The target is a BRO family protein: MRLVENETFGTLEIDFYVDENRNIYVTIEQLAAGFGYKSRNSIDVMMNRQHYLRENKFSVPYSLSGTDGKQYETRLFNKRGIYEIGMLSRTKQGKTFRNWLYDYIEELEQENFEFRLQRALEKPERQDLTDIIQEKGLSPHYYKHYTDLLFKSVTGMNAKQLKDQRGEASTALDLLTAEEMEHYRQYERVAISLIDLQWPYEDVKTVLRKEVDANADNIG

The starting nanobody, numbered sequentially along its chain: QVQLVESGGGSAQPGGSLRLSCAVSGSGLFPLIMGWFRQAPGKQRELVARILLGDILINYADSVKGRFTISRDNGWNTVYLQSNSLKPEDSAVYYCNVLGYFFRRGELPEYWGQGTQVTVSS

Backbone model:
């Protein structure tokens, strides 16, 4: 979990957290205050009556560091959990707060992704594929997976197939034409950017395959 | 729901220009790849142009290179096709195509517009 944004609803400050799966969360305390409750206890009572609200589909426990250096226990609610709490809360303030919170979470999902994407696109010339794989904690064998994907995206062949068809060279890169090398570097920038955004291999592959299929087959 | 709305089609004389627009809307959708395909009567749908990840990769069909320019708005909500030096062979229904990304779920769905007719006089 990482704090990514702070915004106000009237005089109430709301902190937004993000997990590795790009889910956005709000603390139980700020959620309770937004619905007009005195404390989190009203939501704790809801969870005691409606046990499903504790399931990871709706909320997760979390520890915050206080200004005194102590850990304080809280709970983070995602959009599904916020919706469920909103359905259980019928106050006029709760309806207005829920609508505002939903709209802001959707904007944050869009704007934060766009910001991260723009920053990643500004970086690719400063990182190579080996560096980004290591930085993101991926297994070293992903270097071969991504390089074979890049060769296949450009030529329709992996590195071994390229050598088998085009003959011996010190590297498979030496077997590319100038046009193919230019495309390889462009696809490499795409891959590095998406890896920097912590995209799984299969999603990076899907993006590159859609581009290759569009160019080759005149999709209808 | 996701909607793709094409506009800017119509009739042109040979050598003329048209500017196609495709407005993309959908809660939580980010358009990763935006582009244009076209289909003339009795022919297969073919790629015209695509723009990927904020212009990192732009592809044109050979038949339109140097005449057509694809671009997008800064907000990533609209893709444009500036179609110059139009030929009768460019007459077709033009379809907006988007590979989207739902940030929350990591899904990569593909969407097609309804199409807009471009007719260049012979």
């Amino acid at each position: 979990m990482r704090l990514v944004e702070n915004e106000t609803f009237g005089t109430l400050e709301i902190d937004f957290y993000v997990d590795e799966n790009r889910n956005i969360y709000v603390t139980i305390e700020q959620l309770a205050a937004g619905f007009g409750y005195k404390s989190r206890n009203s939501i704790d009572v809801m969870m005691n009556r409606q046990h499903y609200l504790r399931e990871n589909k709706f909320s997760v426990p979390y520890s915050l560091s206080g200004t005194d250096g102590k850990q304080y226990e809280t709970r983070l609610f995602n959009k599904r959990g916020i919706y469920e709490i909103g359905m259980l809360s019928r106050t006029k303030q709760g309806k207005t707060f829920r609508n505002w919170l939903y709209d802001y979470i959707e904007e944050l999902e869009q704007e934060n992704f766009e910001f991260r994407l723009q920053r990643a696109l500004e970086k690719p010339e400063r990182q190579d594929l080996t560096d980004i794989i290591q930085e993101k904690g991926l297994s070293p064998h992903y270097y071969k997976h991504y390089t074979d994907l890049l060769f296949k995206s450009v030529t329709g062949m992996n590195a071994k197939q390229l050598k088998d068809q085009r003959g011996e060279a010190s590297t498979a890169l030496d077997l590319l034409t100038a046009e193919e090398m230019e495309h390889y570097r462009q696809y490499e920038r795409v891959a590095i950017s998406l890896i920097d955004l912590q995209w799984p291999y299969e999603d990076v592959k899907t993006v590159l395959r859609k581009e290759v299929d569009a160019n080759a087959d005149n999709i209808g | 729901q996701v909607q793709l709305v094409e506009s800017g089609g119509g009739s042109a004389q040979p050598g003329g220009s048209l500017r196609l627009s495709c407005a993309v809307s959908g809660s939580g959708l980010f358009p990763l790849i935006m582009g244009w395909f076209r289909q003339a009567p009795g022919k297969q749908r073919e790629l015209v142009a695509r723009i990927l990840l904020g212009d990192i990769l732009i592809n044109y069909a050979d038949s339109v290179k140097g005449r057509f320019t694809i671009s997008r708005d800064n907000g990533w909500n609209t893709v444009y096709l500036q179609s110059n030096s139009l030929k009768p062979e460019d007459s077709a229904v033009y379809y907006c195509n988007v590979l989207g990304y739902f940030f929350r779920r990591g899904e990569l769905p593909e969407y097609w517009g309804q199409g807009t007719q471009v007719t260049v006089s012979s």

All structures and binding effects here come from computation, not measurement.

Would I regret changing binder Tyr101, which rests against target Phe113 and Trp199, to Arg?

Result: Probably; predicted binding gets worse. Arg101 keeps target Trp199 and forms a salt bridge with Asp203, but loses Phe113. The charge pair apparently cannot replace aromatic packing, and the starting design stays.

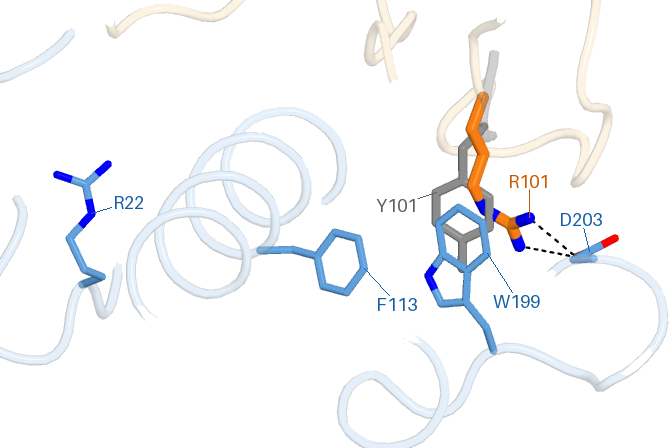
Tyr101 to Arg, with the old side chain gray, the new one orange, and target residues including Phe113, Trp199 and Asp203 blue. These views use one predicted model apiece and draw its polar contacts as dashes; the text goes by what most predictions agree on, which may be fewer bonds.

Is binding better or worse with Leu29 to Thr, Phe30 to Trp and Ile33 to Phe? In this CDR1 loop, Phe30 contacts target Gln110, Phe113, Glu114 and Leu117; the other two only graze the target.

Result: Worse, by prediction. No reliable binding arrangement emerges, so contacts cannot explain the loss, and the changes are dropped.

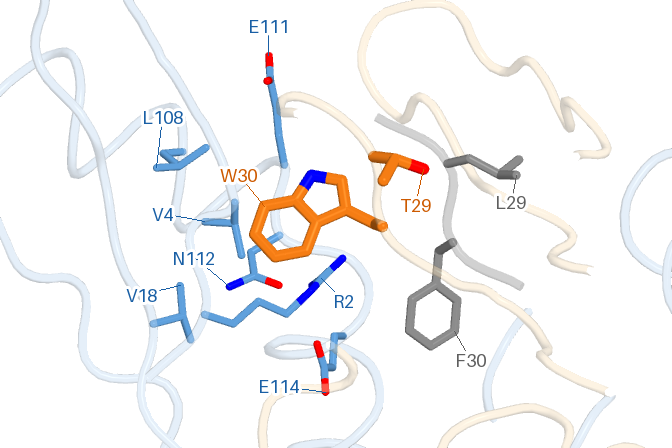
Phe30 to Trp and Leu29 to Thr, with target Val4, Val18, Glu111 and Glu114.

Consider Phe103 to Tyr, where CDR3 meets target Glu109 and Phe113. Does it raise, lower or preserve binding?

Result: It preserves predicted binding. Tyr103 adds target Arg22 and Gln110 to the old contacts, but these seem to contribute little. The change is not kept.

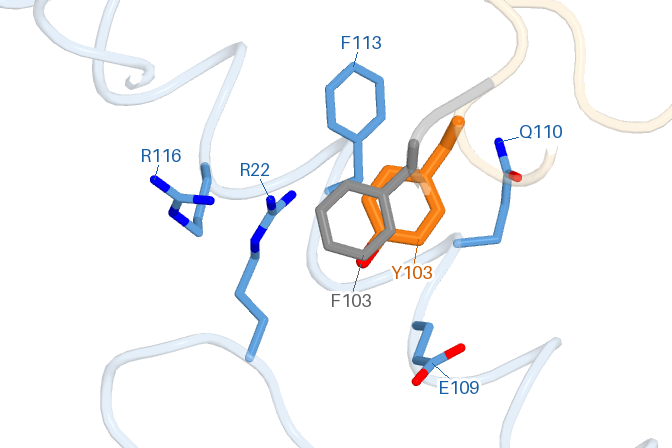
Phe103 to Tyr, with target Arg22, Glu109, Gln110 and Phe113.

Would I regret changing binder Glu110, which forms a salt bridge with target Lys210, to Asp?

Result: No, predicted binding improves. Asp110 keeps the bridge and also packs against that lysine, perhaps because the shorter side chain draws it closer. This becomes the best design so far.

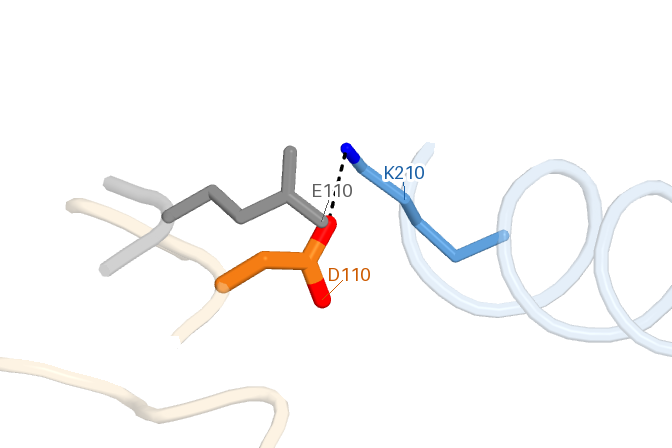
Glu110 to Asp, with target Lys210.

Do Leu52 to Phe, Tyr101 to Leu and Asp110 to Ser leave binding better or worse? Leu52, in CDR2, touches target Val190; Tyr101 meets target Phe113 and Trp199; Asp110 pairs with target Lys210.

Result: Far worse, as modelled. The binder shifts, Phe52 moves to target Val207, Leu101 loses target Trp199, and Ser110 makes no salt bridge. Any of these could contribute, and none is kept.

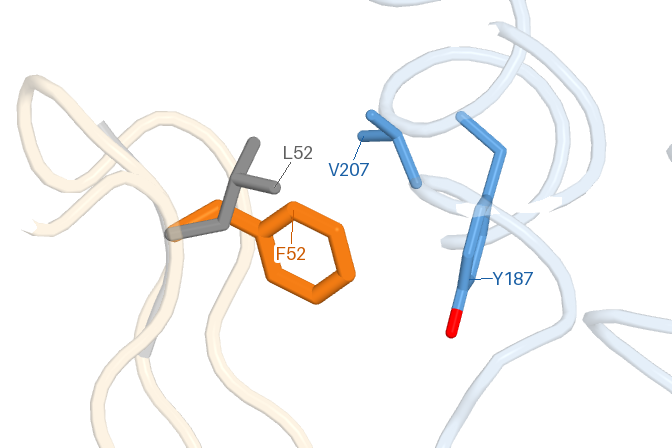
Leu52 to Phe, with target Tyr187 and Val207 and the old binder overlaid on the new pose.

Consider Arg50 to Ser, Leu57 to Val, Phe103 to Tyr and Leu108 to Val. Their target partners include, respectively, Glu211; Gln186 and Tyr187; Glu109 and Phe113; and Trp199, Asp203, Thr206 and Val207. Does binding rise, fall or hold?

Result: Predicted binding holds. The salt bridge to target Glu211 goes and Val108 loses target Trp199 and Val207, but new hydrogen bonds to target Tyr187 and Lys210 may compensate. The variant is set aside.

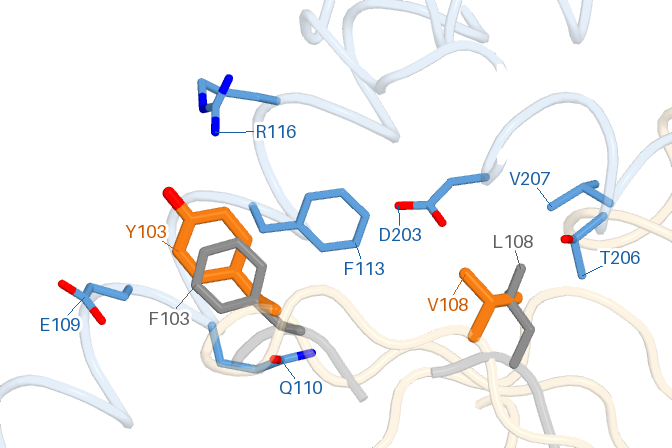
Leu108 to Val and Phe103 to Tyr, with target Glu109, Phe113, Asp203 and Thr206.

Would I regret ordering Leu29 to Ile, Ile33 to Val and Phe103 to Pro? The first two make little or no contact, while Phe103 lies against target Glu109 and Phe113.

Result: No, computed binding improves. Pro103 keeps target Phe113 and the binder repositions, its Asn59 hydrogen-bonding to target Tyr187 and its Lys65 pairing with target Glu179. Proline may stiffen CDR3 usefully, though its effect is not isolated. All three changes carry forward.

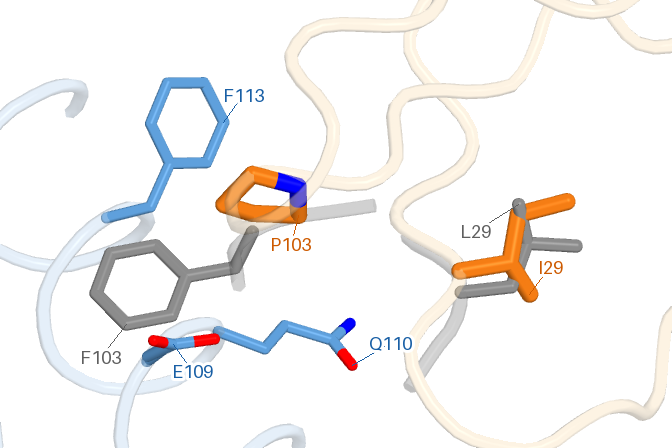
Phe103 to Pro and Leu29 to Ile, with target Glu109, Gln110 and Phe113 and the old binder overlaid on the new pose.

Is binding better or worse after Ser27 to Asp, Gly28 to Met, Asn97 to Phe and Tyr101 to Trp? Only Tyr101 has steady target partners, Phe113 and Trp199.

Result: Far worse, the prediction says. Trp101 keeps both and adds target Leu117, Met28 brushes the target, and the binder shifts. Added bulk may disturb the fit, but the contacts give no clear cause. The variant is discarded.

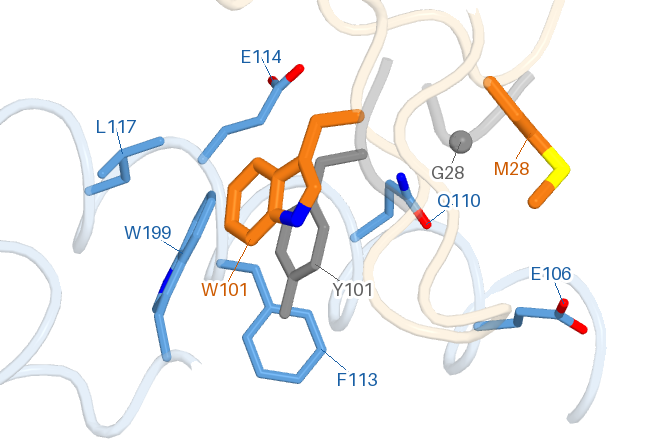
Tyr101 to Trp and Gly28 to Met, with target Gln110, Phe113, Leu117 and Trp199.

Consider Leu52 to Ile, Leu57 to Val, Arg105 to Thr and Pro109 to Ala. Leu52 now grazes target Val207, Leu57 meets target Gln186 and Tyr187, and the other two lack steady contacts. Is binding raised, lowered or preserved?

Result: Raised, by prediction. Ile52 settles against target Val190, while Val57 keeps both partners. Isoleucine's branching may suit that hydrophobic spot, although the four effects cannot be separated. This is now the best design so far.

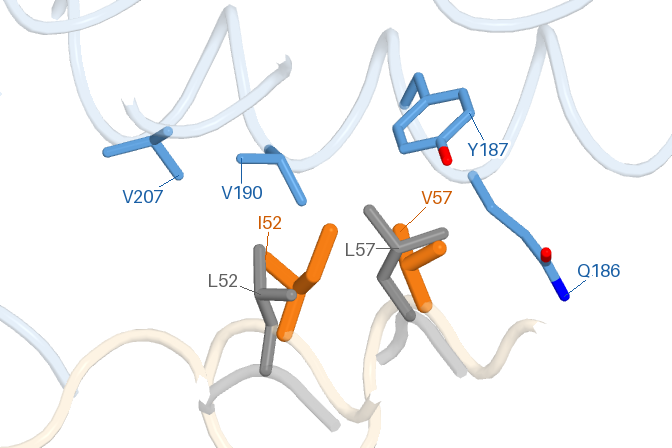
Leu57 to Val and Leu52 to Ile, with target Gln186, Tyr187, Val190 and Val207.

Would I regret Gly100 to Val, at a CDR3 position with no lasting target contact?

Result: Not really; expected binding is about unchanged. Val100 also stays clear of the target, which probably explains the tolerance. Glycine is retained.

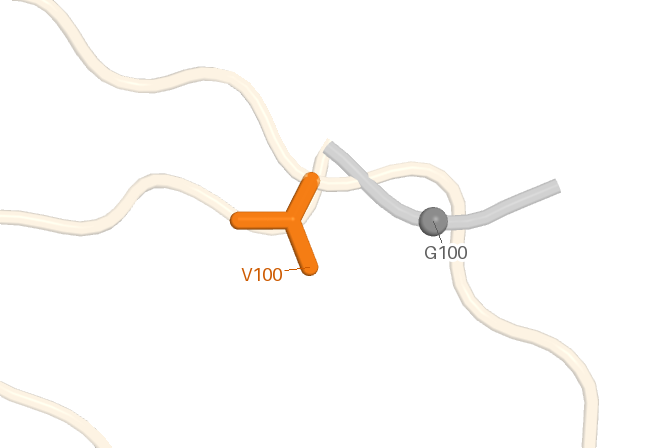
Gly100 to Val, with no target residue near enough to draw.

With Leu32 to Tyr, Arg104 to Ser and Asp110 to Pro, does the nanobody bind the target better or worse than the best design so far? Leu32 contacts target Phe113 and Trp199, Arg104 sits near the like-charged target Lys79, and Asp110 now pairs with target Arg209.

Result: Far worse, as computed. Tyr32 adds target Leu194, but Pro110 loses the salt bridge, and binder Phe30 and Leu53 lose some packing. The missing charge or crowding by tyrosine may be responsible. These changes are dropped.

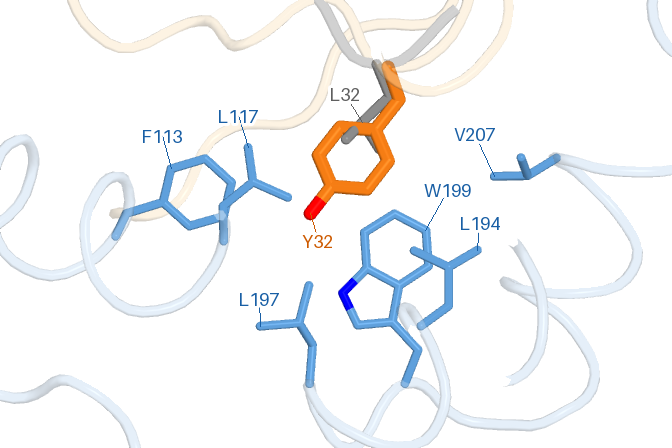
Leu32 to Tyr, with target Phe113, Leu194 and Trp199.

Consider Ile56 to Val, Phe102 to Arg and Glu107 to Ser. Only Ile56, in CDR2, steadily touches the target, at Leu121, Arg189 and Val190. Does binding rise, fall or hold?

Result: Modelled binding holds. Val56 loses target Leu121, a contact that seems dispensable or offset by binder Arg50 reaching target Lys210. The best design so far stands.

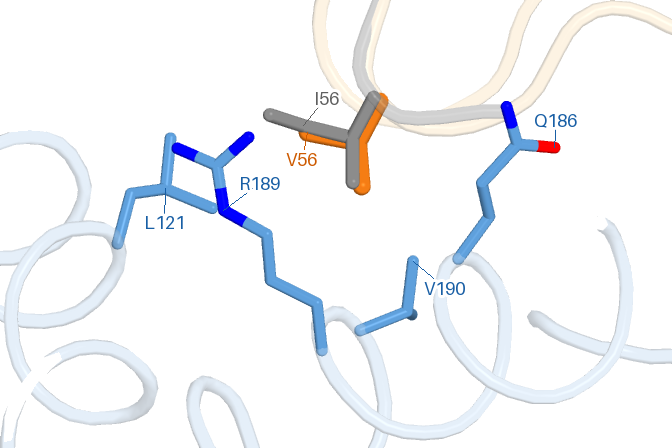
Ile56 to Val, with target Leu121, Arg189 and Val190.

Would I regret Phe102 to Arg alone, at a CDR3 site without a steady target partner?

Result: Not really; predicted binding stays level. Arg102 finds no partner either, so its charge probably matters little. It is not adopted.

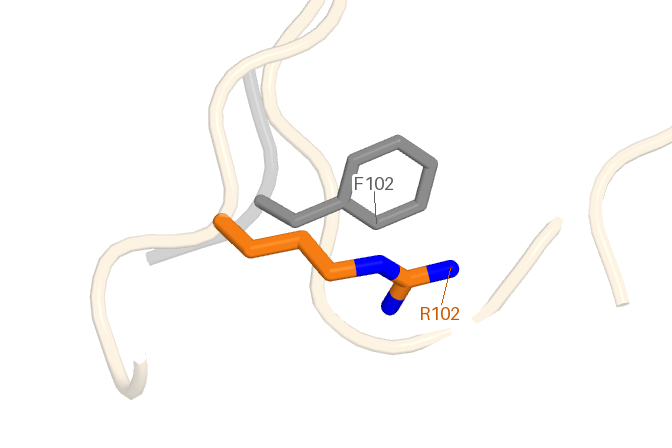
Phe102 to Arg, with no target residue close enough to show.

Is binding better or worse with Ile52 to Tyr, Val57 to Ser, Leu108 to Ile and Tyr111 to Thr? Their respective target partners are Val190; Gln186 and Tyr187; Trp199, Asp203 and Thr206; and Asn218.

Result: Far worse, by prediction. The binder shifts, Tyr52 trades target Val190 for Tyr187 and Val207, and Thr111 loses target Asn218. Ser57 and Ile108 keep their partners, making the other two changes likelier causes. None is kept.

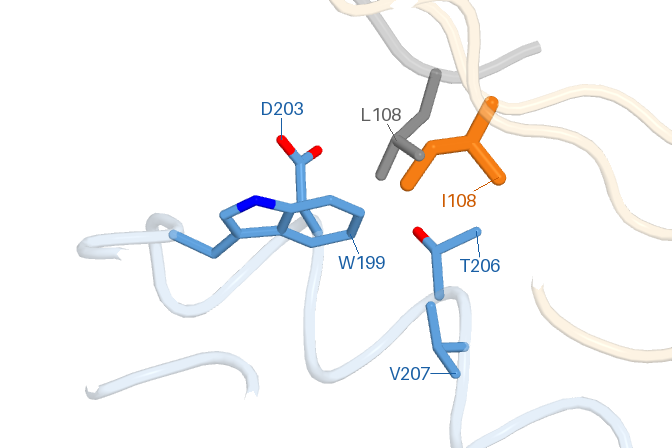
Leu108 to Ile, with target Trp199, Asp203, Thr206 and Val207.

Consider Gly28 to Gln, Tyr101 to Glu, Pro103 to Leu and Tyr111 to Leu. Gly28 grazes target Gln110, Tyr101 spans target Phe113 and Trp199, Pro103 meets target Phe113, and Tyr111 meets target Asn218. Is binding raised, lowered or preserved?

Result: Predicted binding is sharply lowered. Glu101 loses target Trp199 and Leu111 loses target Asn218, though Leu103 gains target Gln110. A carboxylate probably suits the aromatic patch poorly, but it is not tested alone. The variant is discarded.

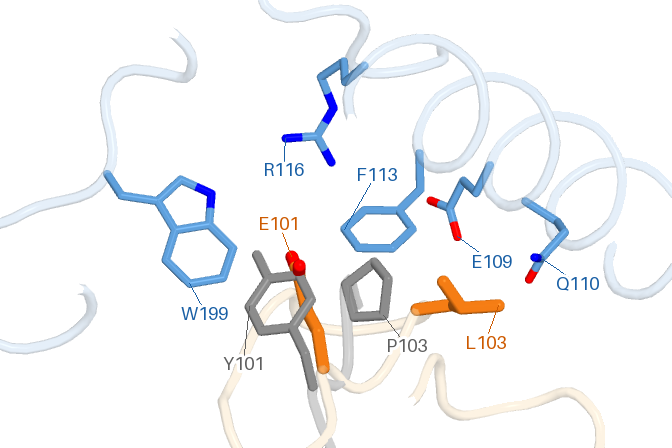
Pro103 to Leu and Tyr101 to Glu, with target Gln110, Phe113 and Trp199.

Would I regret ordering Ile56 to Val, Gly100 to Val and Pro103 to Ile? Ile56 contacts target Leu121, Arg189 and Val190, Gly100 has no steady partner, and Pro103 touches target Phe113.

Result: Not really; computed binding is about the same. Val56 keeps only target Val190, while Ile103 adds target Gln110, so losses and gains may cancel. Nothing carries forward.

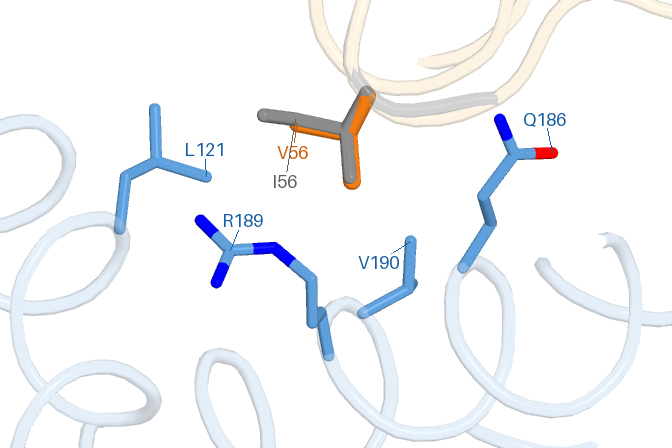
Ile56 to Val, with target Leu121, Gln186, Arg189 and Val190.

Does Glu107 to Ser, at a CDR3 position lacking steady target contact, leave binding better or worse?

Result: Neither; predicted binding looks about equal, presumably because Ser107 also stays off the target. Glutamate remains.

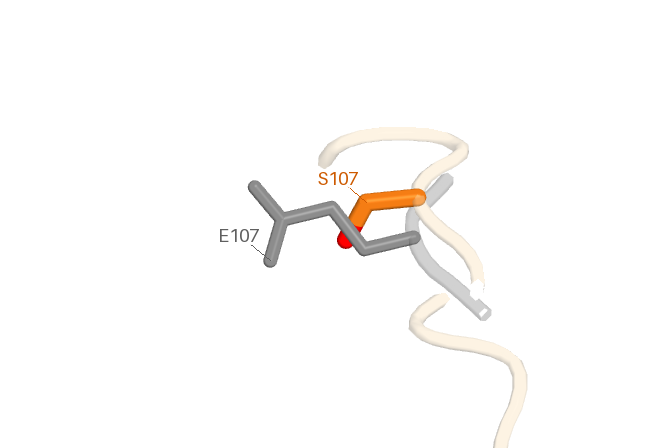
Glu107 to Ser, with no target residue near enough to appear.

The best design overall combines Leu29 to Ile, Ile33 to Val, Leu52 to Ile, Leu57 to Val, Phe103 to Pro, Arg105 to Thr, Pro109 to Ala and Glu110 to Asp. It has a confidently modelled interface and is predicted to bind far better than the start: QVQLVESGGGSAQPGGSLRLSCAVSGSGIFPLVMGWFRQAPGKQRELVARIILGDIVINYADSVKGRFTISRDNGWNTVYLQSNSLKPEDSAVYYCNVLGYFPRTGELADYWGQGTQVTVSS

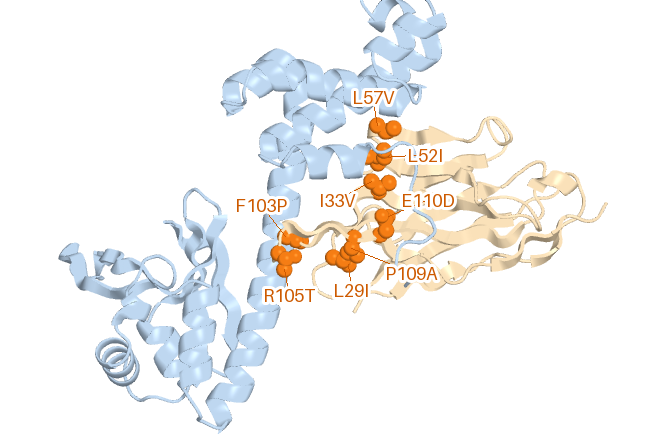
The final complex, with the target pale blue, the binder pale orange and the changed side chains as orange spheres.

The predictions favor a binder that covers target Phe113, Leu117 and Trp199 with aromatic and aliphatic side chains, here Phe30, Leu32, Tyr101, Pro103 and Leu108. Binder position 101 looks best left as tyrosine: every variant replacing it fares worse, although only arginine is tested alone. Around target Val190 and Tyr187, they favor branched aliphatic residues in CDR2, namely Ile52, Leu53, Ile56 and Val57. At binder position 110, they favor a short acidic side chain that can pair with target Arg209 or Lys210.

Binder positions 100, 102 and 107 tolerate the changes tried, and 103 accepts several side chains. The predictions discourage charge at 101 and, on evidence from combined changes only, aromatic rings at 32 or 52, removing the acid at 110, and replacing Tyr111.